# Design review: a minibinder against a Hymenobacter DUF5071 protein

The target is a DUF5071 domain-containing protein from Hymenobacter, possibly represented here by a single domain.

Target sequence: MESAQSQENTEGIVPEHKGDEQAVKNLRHATEAQILANRDELLSWTQDGNWPVAYGVGKALAKHLPAIREDVLRILRGSDGLWKYFFMGLVIGRARVSSIDEEIRQELRRIARQPTPNEQAEEADQRAQSLLEELGF

The site is mostly helical, with a few loop residues, and mixes nonpolar and charged side chains. The 65-residue binder meets it with two helices and the loop between them.

Starting design: MTEPLRRHLREFVRVVGEAFAFALRLIEEESGVSEGEGRADVAEATNFYSDFFAFNVRKVIREHQ

Folding the sequences together gives this model.
Amino acid sequence: MESAQSQENTEGIVPEHKGDEQAVKNLRHATEAQILANRDELLSWTQDGNWPVAYGVGKALAKHLPAIREDVLRILRGSDGLWKYFFMGLVIGRARVSSIDEEIRQELRRIARQPTPNEQAEEADQRAQSLLEELGF
Amino acid sequence: MTEPLRRHLREFVRVVGEAFAFALRLIEEESGVSEGEGRADVAEATNFYSDFFAFNVRKVIREHQ
């Protein structure tokens, strides 16, 4: 029988503000289930590298890249070139190389070689090219 | 260099520096295992924030052209 799960979690893993150090500490040890339960909010904290929490949130997401692959593809295929720039550095570039599958690699190649105007303006093309070279793709 | 550009650059230096310091504090608190692991984590963060700093500087300069 499942135990009661309605108790408040007093040690959240989602930052409540850009400097939420405790949330980042909790996130270091979060399970994959906890990450996935909060995926949209955690992903949103990677939109701006100026946010102090972004680096640590990115590390946690990188550990679970296969589990969030559809979100990875959605971001890379989306319209926010600045988010792509940060996401590649904060998350994709810190994941295990084996977890970066061929479909993700193809999208990185597209950004590097056939960038949209927004991707070019935000230097997402240059970031993608640099990442491909670093990872040997 | 105009005063608006100088002010914007100073603000980015402060903001990026605070984010980098935040990352370093967390690495320091966690890296009680070995000095080698701590140095690798610092190097990774330094590489990220170095690239990010350069990116911000380029954006600020373009915005004031």

Binder helix 1 lies against target E21, K25, R28 and P52, while helix 2 reaches target Y85, F86, L90 and E123. Both touch target N50 and Y55. Every structure and binding effect described here is computed rather than measured.

## 1. Y49->I

Y49->I presumably makes the binder far inferior to the starting design in predicted binding. On helix 2, the tyrosine rests against target Y55, whereas isoleucine only grazes target N50. Binder L26 also loses its packing against target E21 and R28, and binder F48 trades target L90 for R94. The change seems to unsettle more than its own position, and the starting design stays.

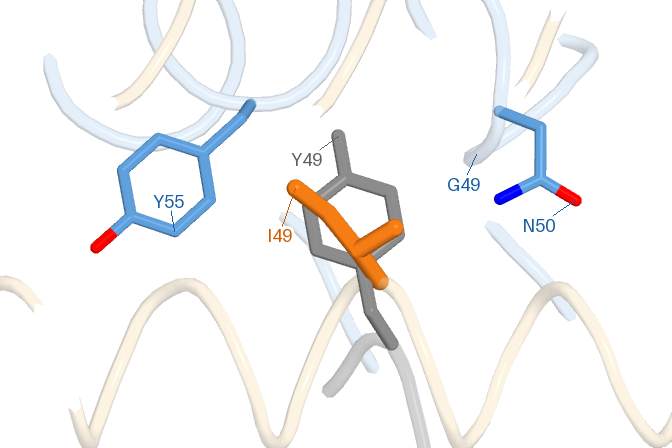
Y49->I near target G49, N50 and Y55, with the old side chain gray, the new one orange and target residues blue. Here and below, any dashes link polar atoms that lie close in one sampled model; the text follows the consensus of the predictions, so the two can differ.

## 2. A23->N/V60->A

Predicted binding under A23->N/V60->A is improved. On helix 1, asparagine keeps alanine's contact with target Y55 and adds a hydrogen bond to the backbone of target P52. Position 60, on helix 2, has no lasting target contact in either form. The amide's new bond is a plausible cause, although neither mutation is tested alone. Both carry forward.

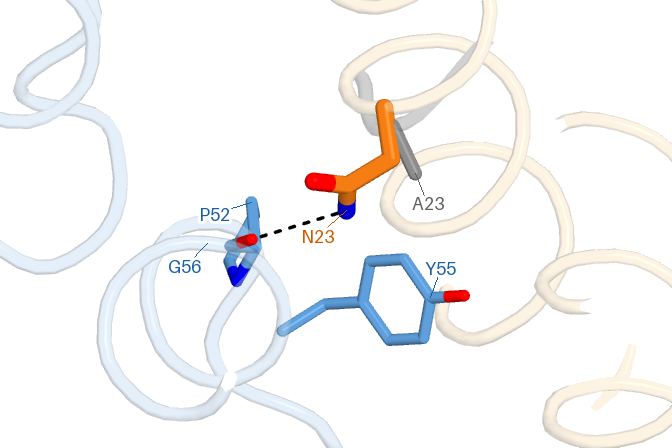
A23->N with target P52, Y55 and G56.

## 3. V15->A

V15->A likely leaves modelled complex formation about the same as for the best design so far. The smaller helix 1 side chain only brushes target N50, where valine sits snugly. Gains elsewhere may compensate, including a hydrogen bond from binder R62 to the backbone of target A121. Valine stays.

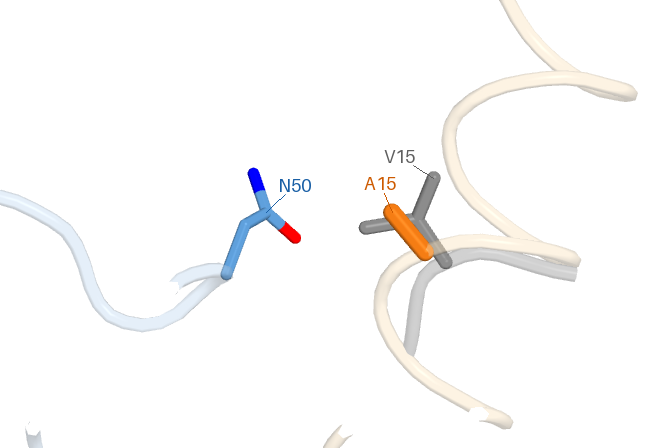
V15->A beside target N50.

## 4. E30->F/Y49->I

E30->F/Y49->I lowers predicted affinity. In the binder's loop, phenylalanine lies against target K25 and R28 but cannot replace glutamate's salt bridge to R28. Binder I49 is out of steady contact, and binder L26 loses its backbone hydrogen bond to target R28. Since Y49->I is harmful alone, the share due to F30 is unclear. Neither is kept.

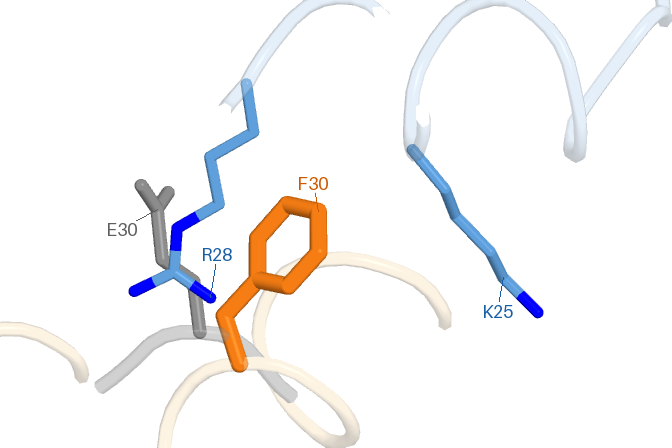
E30->F with target K25 and R28.

## 5. F52->L

It would seem that F52->L leaves computed affinity higher. Leucine on helix 2 meets the same target residues as phenylalanine: G49, N50 and F86. Nearby, binder F55 gains contact with target F86 and binder N56 hydrogen-bonds to target N50, although binder F48 loses target G89. A smaller, flexible hydrophobic side chain may let the helix settle more closely. This mutant becomes the best design so far.

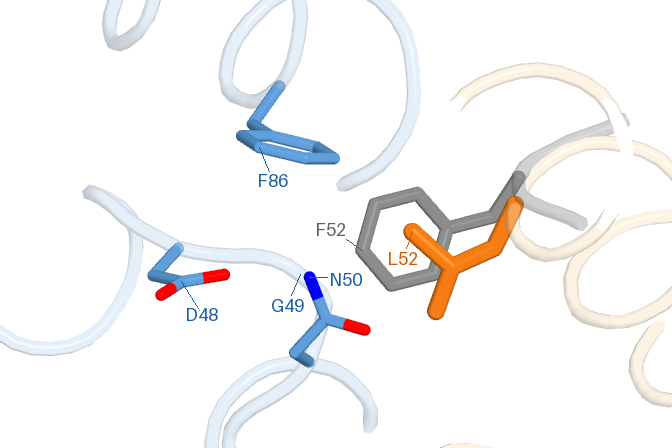
F52->L among target D48, G49, N50 and F86.

## 6. E29->D/N56->S

In predicted binding, E29->D/N56->S is on par with the best design so far. On helix 1, the shorter aspartate gives up a salt bridge to target K25 but also escapes the like charge of target E21, effects that may cancel. Serine loses asparagine's hydrogen bond to target N50, which suggests that bond is dispensable. The pair is set aside.

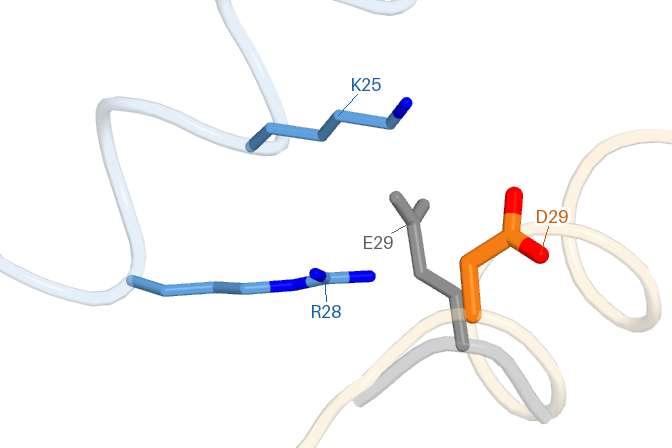
E29->D near target K25 and R28.

## 7. Y49->V/R62->S

Modelled binding under Y49->V/R62->S is preserved. Both helix 2 positions lose their partners: valine does not reach target Y55, and serine cannot form arginine's salt bridge to target E123. New packing by binder F22, E44 and F48 may compensate. Losing the tyrosine's contact is therefore not enough to explain the large penalty of Y49->I. Neither mutation carries forward.

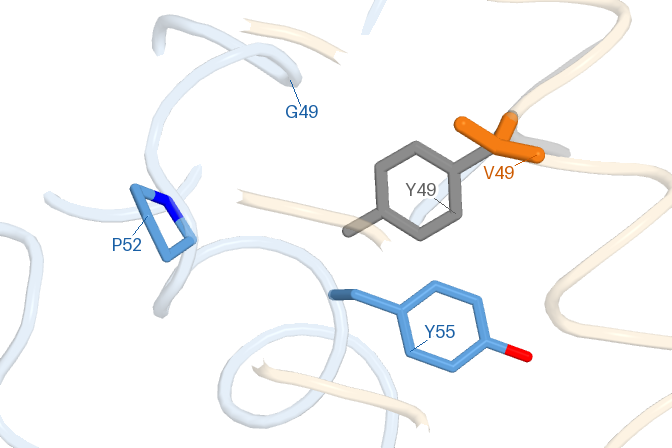
Y49->V with target G49, P52 and Y55.

## 8. N47->R

N47->R is predicted to leave complex formation unaffected. Neither side chain at this helix 2 position holds a target contact, so the added charge apparently finds no partner. Asparagine stays.

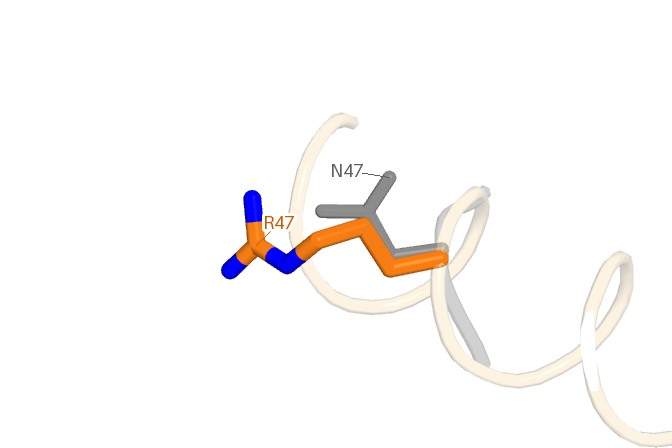
N47->R, with no target residue close enough to draw.

## 9. D51->E

D51->E keeps expected affinity essentially unchanged. The longer acid on helix 2 retains the salt bridge to target R127 but drops the hydrogen bond to target Y85, which thus seems to contribute little. Aspartate stays.

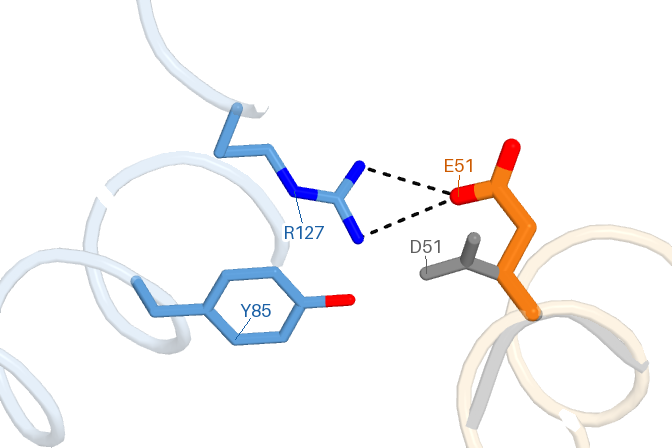
D51->E with target Y85 and R127.

## 10. F12->I/G38->R

F12->I/G38->R appears to leave predicted affinity higher. Neither position 12 on helix 1 nor position 38 on helix 2 steadily touches the target, before or after, so contacts do not explain the gain. Replacing glycine may stabilize the helix, and isoleucine may alter the binder's own packing, but the effects cannot be separated. Both mutations join the best design so far.

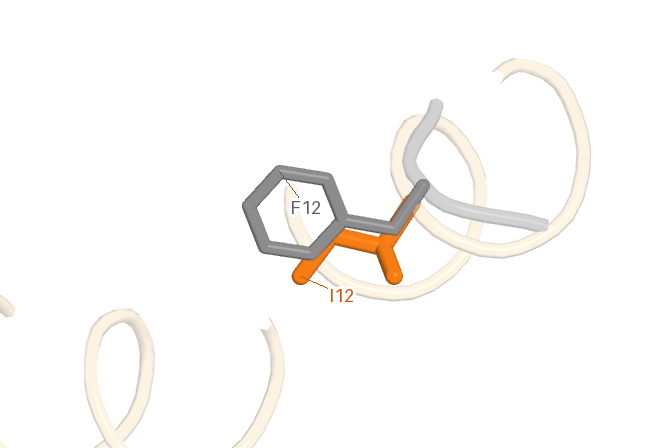
F12->I, with no target residue near enough to show.

## 11. E28->D/D51->E

E28->D/D51->E leaves the binder level with the best design so far in computed binding. Position 28 on helix 1 engages the target with neither acid. Binder E51 again keeps target R127 and loses the bond to target Y85, suggesting that either acid serves there. The pair is not kept.

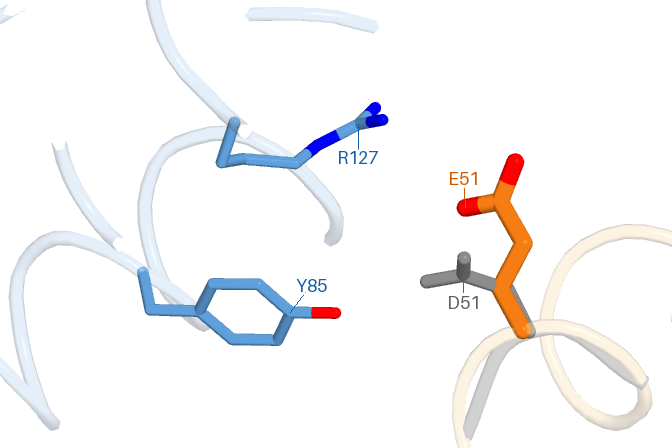
The D51->E mutation of this pair, beside target Y85 and R127.

## 12. V33->A

Under V33->A, predicted binding is maintained. This binder loop position has no stable target contact with either side chain, so trimming it presumably takes nothing from the interface. Valine stays.

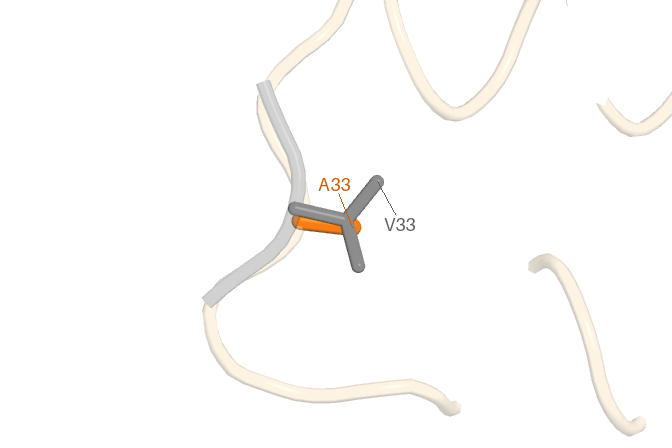
V33->A, with no target residue within drawing range.

## 13. F22->K/F48->Y

F22->K/F48->Y likely has little effect on modelled complex formation. On helix 1, phenylalanine spans target G19, E21, P52 and V53, while lysine keeps only P52. On helix 2, tyrosine preserves the ring's contacts with target Y55 and L90 and adds a hydrogen bond to the backbone of target G49. A gain may offset a loss, or both may be small. Neither mutation is adopted.

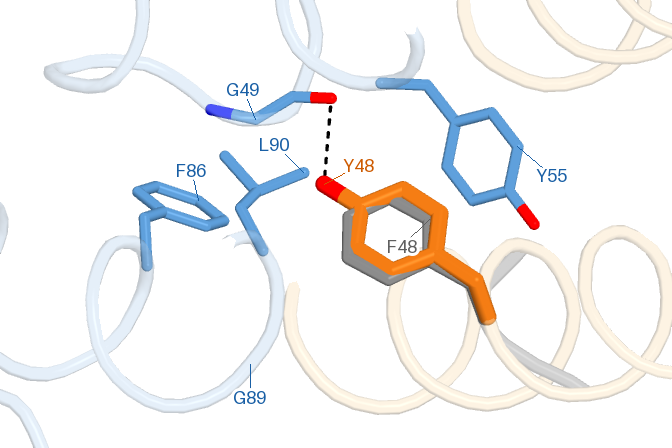
F48->Y among target G49, Y55, F86, G89 and L90.

## 14. E30->K/F48->R

E30->K/F48->R sharply lowers predicted affinity. Lysine reverses the loop charge that pairs with target R28, and that contact disappears. Arginine still meets target Y55 and hydrogen-bonds to the backbone of target P52, but loses the nonpolar contact with target L90. The binder shifts, with its V15, A19 and F22 leaving target N50, P52 and G19, respectively. Either new positive charge could be responsible, and both are dropped.

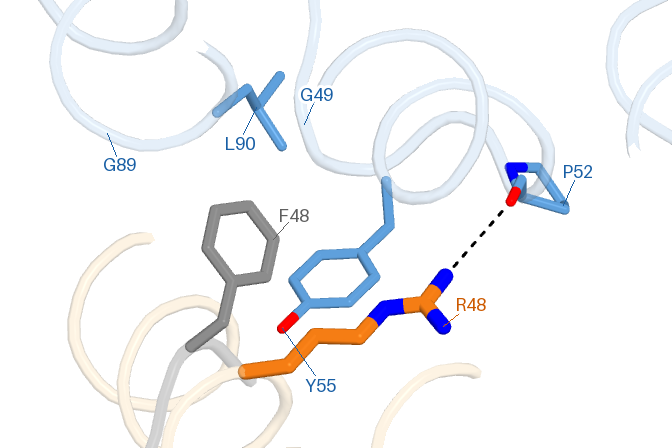
F48->R with target G49, P52, Y55, G89 and L90.

## 15. V16->T/S31->A

V16->T/S31->A is expected to bind about as well as the best design so far. On helix 1, threonine resembles valine in shape and likewise only skims target N50. Binder loop position 31 makes no steady contact either way. The pair is set aside.

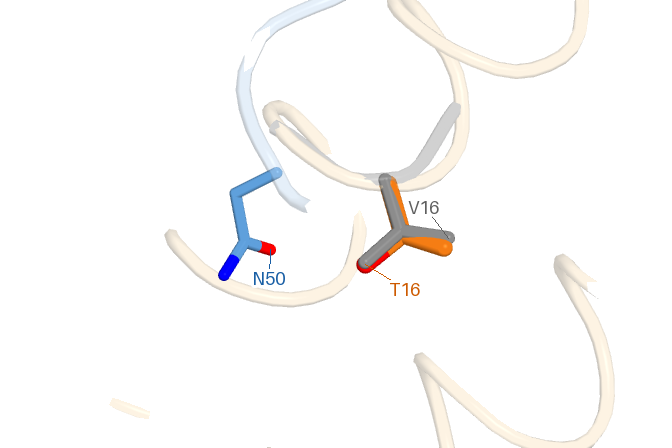
V16->T near target N50.

## 16. E29->D/S31->G

Computed binding is preserved under E29->D/S31->G. Aspartate again gives up both the attraction to target K25 and the repulsion from target E21, consistent with a roughly even trade. Glycine in the loop, like serine, has no lasting target contact. Neither carries forward.

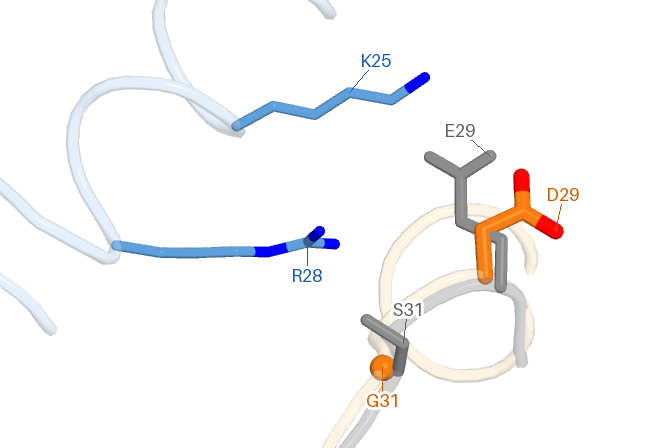
E29->D/S31->G with target K25 and R28.

## 17. R25->W

R25->W is predicted to strongly disfavor complex formation. Arginine on helix 1 forms a salt bridge with target E21, whereas the bulky, neutral tryptophan finds no steady partner. The binder moves, separating its V15 from target N50, its A19 from target P52 and its F22 from target G19. The charge pair probably helps position helix 1, although tryptophan's bulk may also matter. Arginine stays.

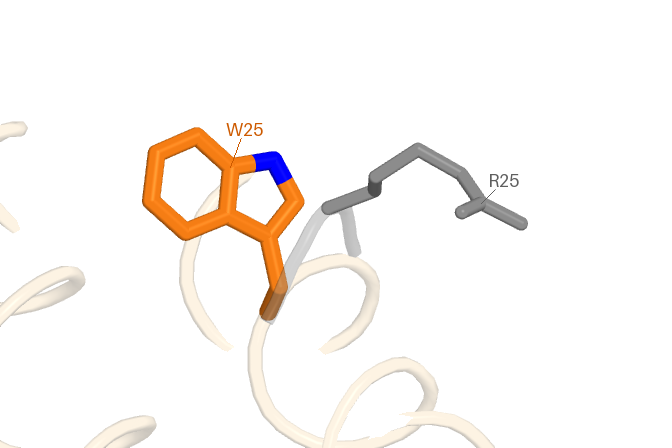
R25->W, with the old binder laid onto the new pose and no target residue close enough to draw.

## The resulting design and what the target favors

The best design overall is mutant 10, which carries F12->I/A23->N/G38->R/F52->L/V60->A. Its predicted binding is far better than that of the start, and its interface is modelled with confidence.

Final sequence: MTEPLRRHLREIVRVVGEAFAFNLRLIEEESGVSEGERRADVAEATNFYSDLFAFNVRKAIREHQ

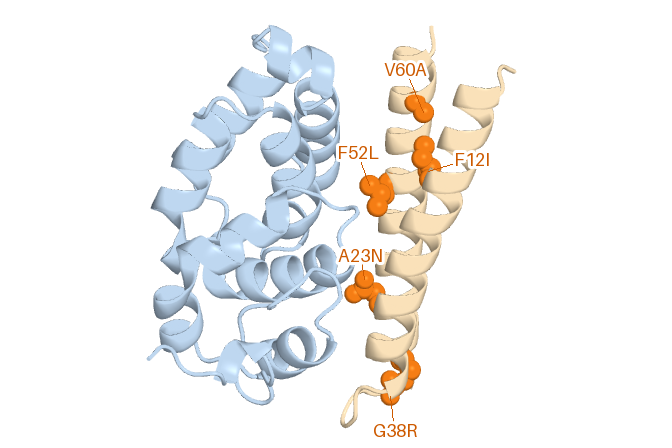
The final complex, with the target pale blue, the binder pale orange and side chains that differ from the start as orange spheres.

The predictions favor a largely nonpolar center on binder helix 2: leucine rather than phenylalanine at 52 against target G49, N50 and F86, an aromatic ring at 48 against target Y55 and L90, and tyrosine as the safe choice at 49. On helix 1, they favor arginine at 25 opposite target E21 and probably asparagine at 23 for the backbone of target P52. An acid at loop position 30, facing target R28, is worth keeping, though it is only changed in pairs. Binder L26 and F55 pack broadly but are never varied. Away from the interface, I12 and R38 are favored together.

The predictions tolerate either acid at binder positions 29 and 51, alanine at 15 and, within the pairs tried, serine at 56 or 62 and lysine at 22. They argue against isoleucine at 49, tryptophan at 25, and positive charges placed together at 30 and 48.